Scientist: The site on this target, a minor capsid protein, mixes aromatic loop residues with polar and charged groups on nearby strands. How does a helical minibinder cover the greasy parts while giving the polar ones partners?

The target sequence is MFNPYEVMYDSVMDVYRYQDKKDDAGFDASGESLVASSVKCRYSISNQGTAGSPVPSLQAANQLFCGLETDIREGDKVVVTLRNGRKVKLRVGEAHPYSFQYQCRVERDEKA

The starting binder is SRRARRLRRAIEREKAEFVRVLKDDMKDLRALRRLLRRVRRYIRLARGNPELRREAEELYRHVREQYEWQKRFNQ

Folding the sequences together gives this model.
């Protein structure tokens, strides 16, 4: 089978999801939980396709790609470790399960 | 057959080109569109060879899905 996407997955990510739950005593234990770890992925910046843009504050829709086996959903927080070791925090928007991989719109998660 | 081998090599070249586009500049709509045209031609050329036709159709689907996704960001 032809699978070209593994060669472009140059990063790894951890996926977190808010979960609404209670502990054994019935107290609120809601919060973000790790739902997938060390998932191969590609983070691609869609900032007008040029690295030399004179508008440095422009926030464009970014793209995230990963395999269909990934438990990823709209609203998830994702921490991508890039090839150079730098970490990028993203919020998953539209997550499209195409025939061969997930293709997602993401935004930088600057901190609340 | 010699004809089938030549067509298979052509399809393999287009697979390699698609991999190059994904790695270098996945947002290159012109490269993706050219790939779609060439692979569609190979689907037609493979009409008498079900295995090669299936391979070309699979490649076409890969390229089309990437093209449609990328087109949403570069419009």
């Amino acid at each position: 089978m032809f699978n070209p996407y593994e060669v472009m997955y140059d990063s790894v990510m951890d996926v977190y999801r808010y979960q609404d739950k209670k502990d054994d005593a019935g107290f609120d234990a809601s919060g973000e939980s790790l739902v997938a770890s060390s998932v191969k992925c590609r983070y691609s910046i869609s900032n007008q396709g040029t690295a030399g843009s004179p508008v440095p504050s422009l926030q464009a829709a970014n793209q995230l790609f990963c395999g269909l086996e990934t438990d990823i959903r709209e609203g998830d927080k994702v921490v991508v470790t890039l090839r150079n070791g730098r970490k990028v925090k993203l919020r998953v928007g539209e997550a499209h399960p195409y025939s061969f991989q997930y293709q997602c719109r993401v935004e930088r998660d600057e901190k609340a | 057959s010699r004809r089938a081998r030549r067509l298979r090599r052509a399809i393999e070249r287009e697979k390699a080109e698609f991999v190059r586009v994904l790695k270098d500049d996945m947002k290159d709509l012109r490269a993706l569109r050219r790939l779609l045209r060439r692979v569609r031609r190979y689907i037609r050329l493979a009409r008498g060879n079900p295995e090669l036709r299936r391979e070309a159709e699979e490649l076409y689907r890969h390229v089309r899905e990437q093209y449609e996704w990328q087109k949403r960001f570069n419009q």

Colleague: Its first helix lies against target F2, P4, Y5 and M8, while its third reaches from target F2 and F100 across to Q63 and R105. All structures and binding outcomes here are computed predictions, not measurements.

Scientist: Each round modifies the incumbent, the best design so far. Does the replacement L22N send predicted binding up, down or leave it flat?

Colleague: Down, sharply. Binder L22, in the first helix, rests against target P4, Y5 and M8. With asparagine, no reliable bound arrangement emerges, probably because a polar amide suits that hydrophobic patch poorly.

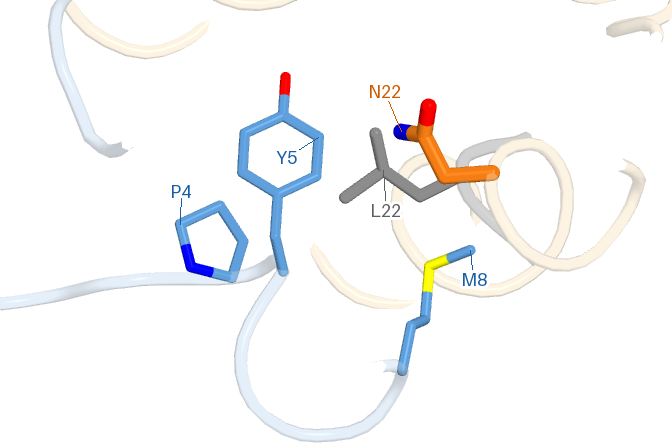
L22N is shown with the old side chain gray, the new one orange, and target P4, Y5 and M8 blue. These views use one predicted model apiece and draw its polar contacts as dashes; the text goes by what most predictions agree on, which may be fewer bonds.

Scientist: Is R61P expected to let the binder engage the target more strongly?

Colleague: No, far less strongly. Binder R61 leans on target F100, and the variant cannot be placed with confidence. Proline lacks a backbone amide hydrogen, so it likely disrupts the third helix.

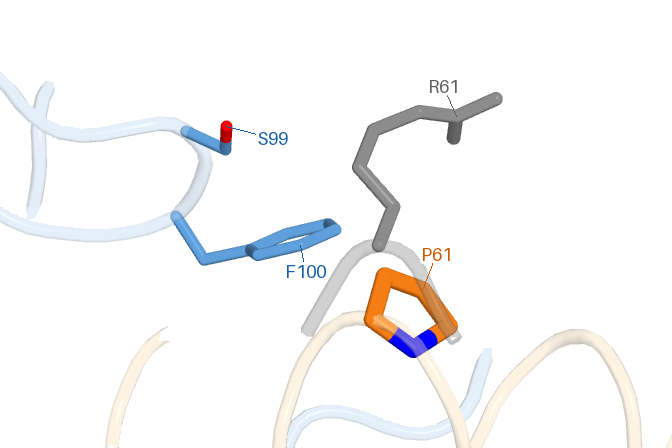
R61P is shown beside target S99 and F100.

Scientist: Would L22M, E65A and Q70R together help or hurt the modelled interaction?

Colleague: Hurt, badly. Besides altering the leucine, they change two third-helix hydrogen bonders: binder E65, which pairs with target S99, and binder Q70, which pairs with target Q63. No convincing complex results, and the blame cannot be apportioned.

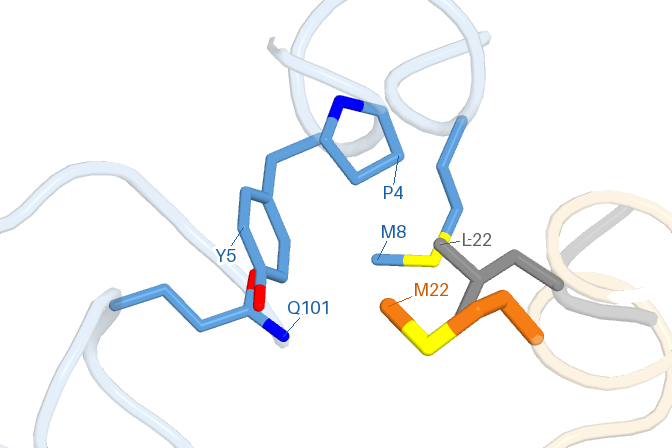
L22M is shown with target P4, Y5, M8 and Q101.

Scientist: Up, down or flat: what does F73L do to predicted binding?

Colleague: Up, so this becomes the incumbent. Like the phenylalanine, this third-helix leucine touches target A61, Q63 and R105, and it adds a backbone hydrogen bond to R105. Binder Q66 gains a hydrogen bond to target Y5, while binder F18 leaves target P4. The smaller side chain may let the helix settle better.

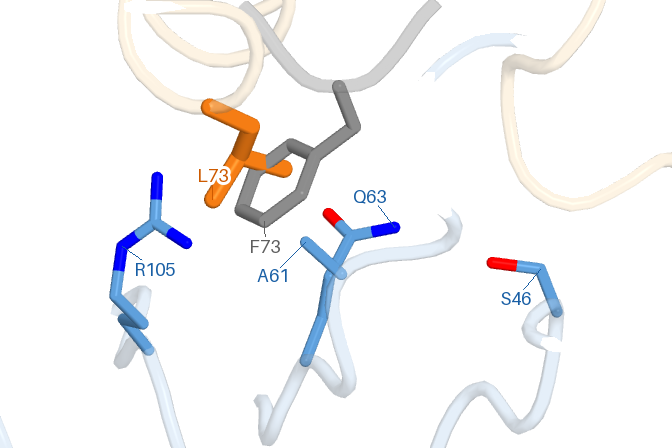
F73L is shown among target S46, A61, Q63 and R105.

Scientist: On this new incumbent, does L22N make the modelled binder engage more strongly?

Colleague: No, much less strongly. Again no dependable complex appears, suggesting that the leucine's hydrophobic contact is still needed.

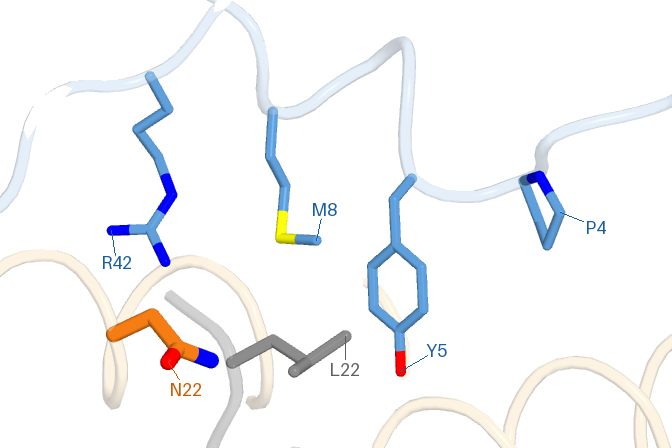
L22N is shown near target P4, Y5, M8 and R42.

Scientist: Would K15I help or hurt, by prediction?

Colleague: Hurt, greatly. Binder K15, in the first helix, lies against target F2. Isoleucine instead meets target P4, Y5 and F100, with the binder docked differently. The added hydrophobic surface may encourage a poorer arrangement.

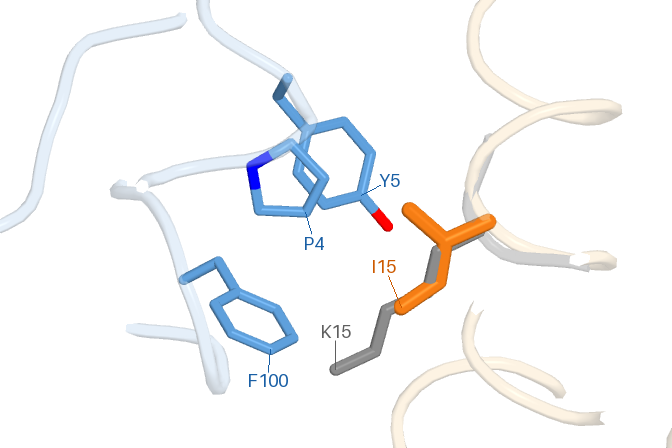
K15I is shown with target P4, Y5 and F100, the old binder overlaid on the new pose.

Scientist: Is computed binding up, down or flat with H62A?

Colleague: Roughly flat, so the incumbent stays. Binder H62, in the third helix, contacts target F2, Y5 and F100, hydrogen bonding to Y5 and the F2 backbone. Alanine keeps touching Y5 and F100, with a backbone hydrogen bond to Y5, but several F2 contacts vanish. New contacts from binder V19, D25 and W69 to target V7, S44 and F65, respectively, may compensate.

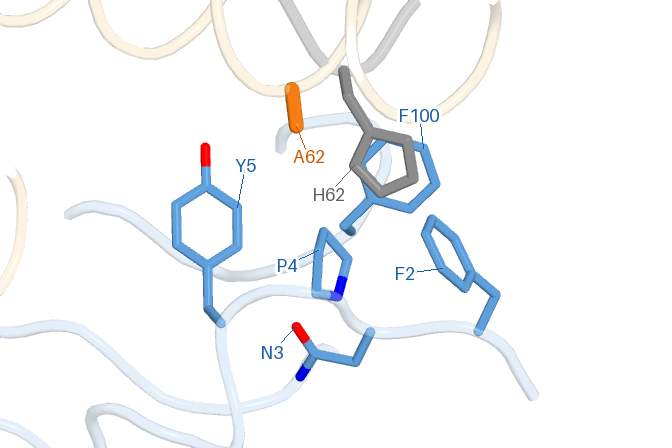
H62A is shown with target F2, N3, P4, Y5 and F100.

Scientist: Are R37G, N49F and E58V together predicted to make it engage more strongly?

Colleague: Yes, more strongly, and all three carry forward. In the incumbent, third-helix E58 touches target M1 and F2 and hydrogen bonds to the F2 backbone. Valine instead sits against target F100, a plausible hydrophobic match, and binder R61 gains a hydrogen bond to target S99. Binder positions 37, in the second helix, and 49, in a loop, make no lasting target contact before or after, but this round cannot isolate the cause.

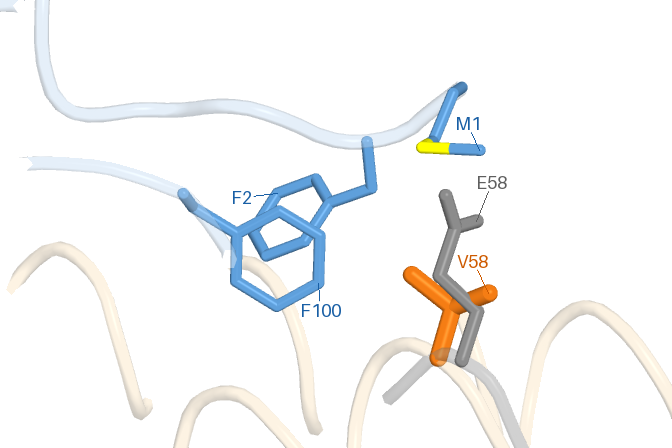
E58V is shown beside target M1, F2 and F100.

Scientist: Would K23L, D24S and H62A help or hurt the predicted interaction?

Colleague: Hurt. In the first helix, position 23 touches target M8 either way, and 24 has no stable partner. Alanine gives up the histidine's hold on target F2, and binder F18 and L59 lose that ring too. Uncovering it may be the cost, though H62A alone is about neutral on the earlier incumbent.

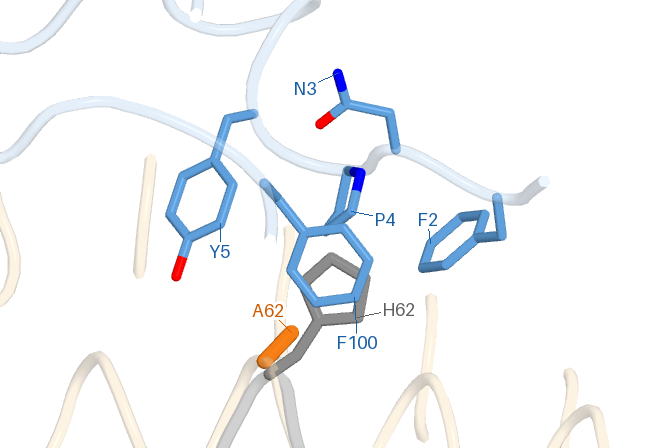
H62A is shown amid target F2, N3, P4, Y5 and F100.

Scientist: Up, down or flat for expected binding with L22N, K23L and I43V?

Colleague: Down, steeply, with no credible docking. Binder L22 contacts target Y5, M8 and R42, binder K23 touches target M8, and second-helix I43 has no steady partner. L22N is the likeliest culprit, given its effect alone.

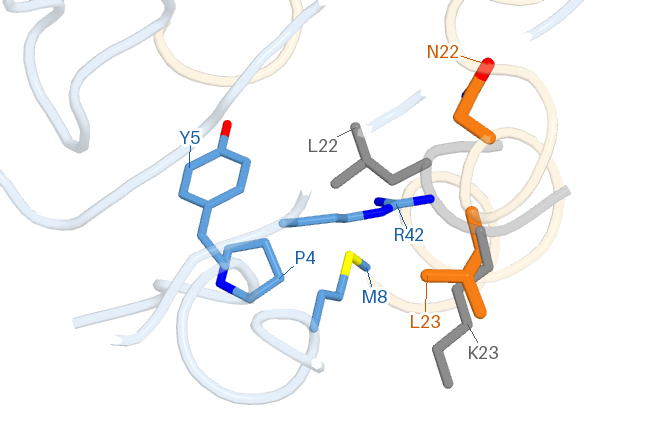
L22N and K23L are overlaid on the earlier pose, with target P4, Y5, M8 and R42.

Scientist: Will L59E let it engage more strongly in the prediction?

Colleague: No, far less strongly. Binder L59, in the third helix, nestles against target F2, and the variant finds no trustworthy placement. Burying a carboxylate against that ring is probably costly.

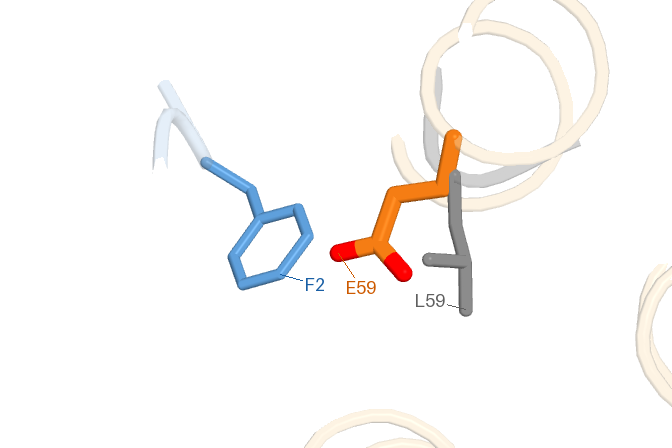
L59E is overlaid on the earlier pose beside target F2.

Scientist: Would K27I help or hurt modelled binding?

Colleague: Hurt. Binder K27, in a loop, only grazes target S46, A60, A61 and Q63, and isoleucine just brushes target Q63 and F65. Such faint contacts do not explain the loss.

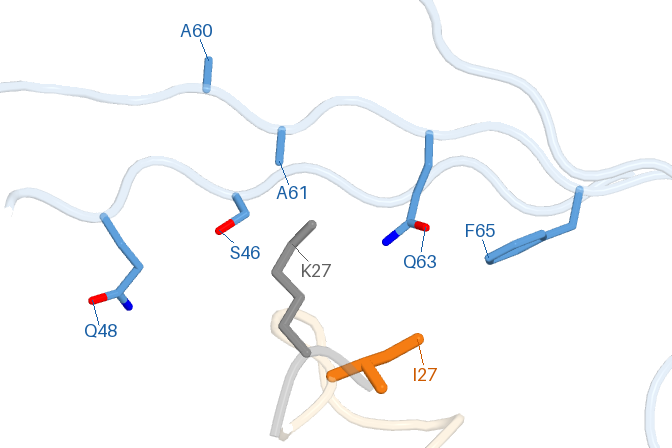
K27I is shown with target S46, Q48, A60, A61, Q63 and F65.

Scientist: And E65N: is predicted binding up, down or flat?

Colleague: Down, by a lot. Binder E65 lies against target Y98 and S99, hydrogen bonding to the serine's backbone and side chain. Asparagine retains only the Y98 contact, and binder R61 also loses target S99. The shorter, neutral group presumably cannot sustain that network.

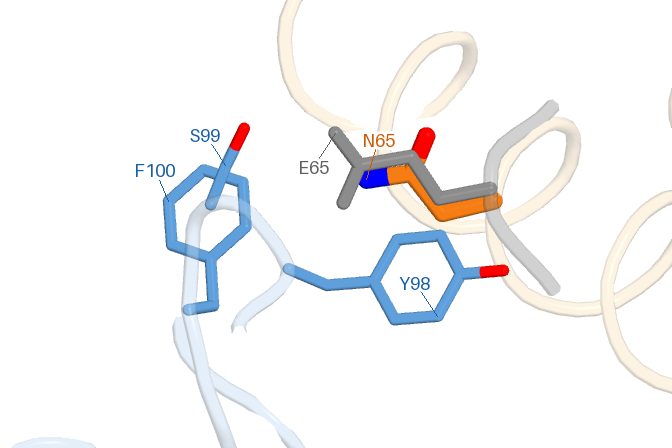
E65N is shown beside target Y98, S99 and F100.

Scientist: Are K23L, H62A and R72H expected to make it engage more strongly?

Colleague: No, about as strongly, so none is kept. Third-helix R72 forms a salt bridge with target E94, whereas histidine touches and hydrogen bonds to it. Binder L23 keeps target M8 and adds a backbone hydrogen bond to target R42. The alanine variant again sheds contacts with target F2 while gaining V7 and S44. These trades may balance, but their separate effects are unknown.

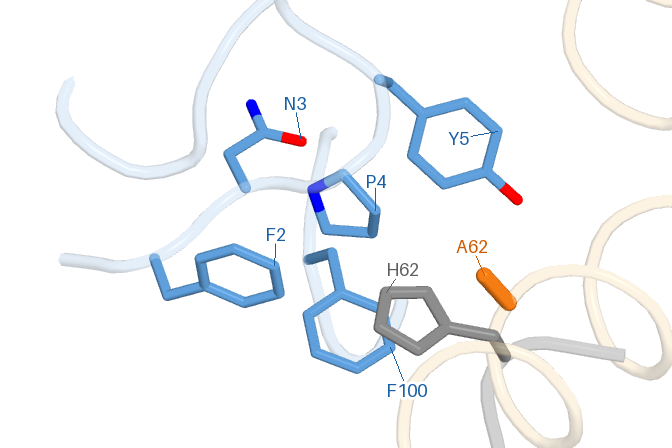
H62A is shown near target F2, N3, P4, Y5 and F100.

Scientist: Would K27Q, E65Q and Q66D help or hurt the computed interaction?

Colleague: Hurt, severely, leaving no well-defined complex. Binder K27 only skims the target, but E65Q removes the charge facing target S99, and Q66D shortens and charges a third-helix side chain that hydrogen bonds to target Q103. Either could matter, and no replacement is isolated.

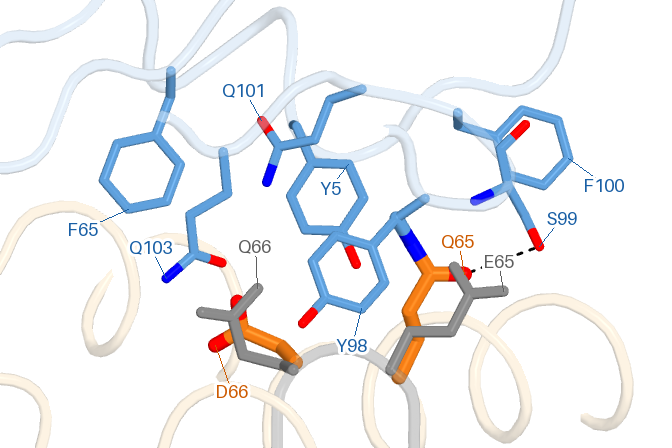
E65Q and Q66D are shown with target residues including Y5, Y98, S99 and Q103.

Scientist: Up, down or flat: how does E65R affect predicted binding?

Colleague: Down, heavily, with no reliable docking. Glutamate can accept hydrogen bonds from the backbone and hydroxyl of target S99. Arginine is a longer, positive donor and probably cannot stand in.

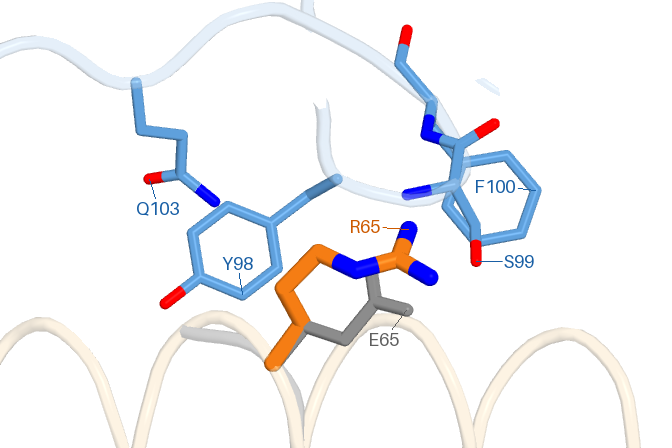
E65R is overlaid on the earlier pose with target Y98, S99, F100 and Q103.

Scientist: Which design comes out best overall?

Colleague: The one carrying R37G, N49F, E58V and F73L. It is predicted to bind far better than the start, with a confidently modelled interface.

Its sequence is SRRARRLRRAIEREKAEFVRVLKDDMKDLRALRRLLGRVRRYIRLARGFPELRREAEVLYRHVREQYEWQKRLNQ

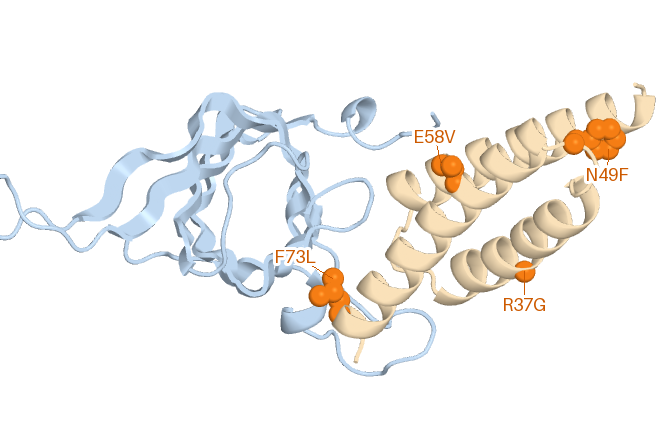
The whole final complex is shown with the target pale blue, the binder pale orange and the changed side chains as orange spheres.

Scientist: So what does this target want from a binder?

Colleague: The predictions favor hydrophobic cover for its greasy patch, with binder L22 on target Y5 and M8, and binder L59 on target F2. Binder F18 shares that patch, though it is never varied. They also favor glutamate at binder position 65 for target S99, and leucine over phenylalanine at binder position 73 beside target Q63 and R105. Binder V58 on target F100 is supported only as part of a group.

Along the strands, binder W69 and Q70 hydrogen bond to target Q63, binder Q66 to target Q103, and binder R72 pairs with target E94, though none is changed alone. Binder H62 appears replaceable in some settings.

The predictions argue against asparagine or glutamate in place of the binder's leucines at 22 and 59, respectively, proline within the third helix, and losing the carboxylate at 65. Extra grease is no general answer either, since binder positions 15 and 27 both fare better with lysine than with isoleucine.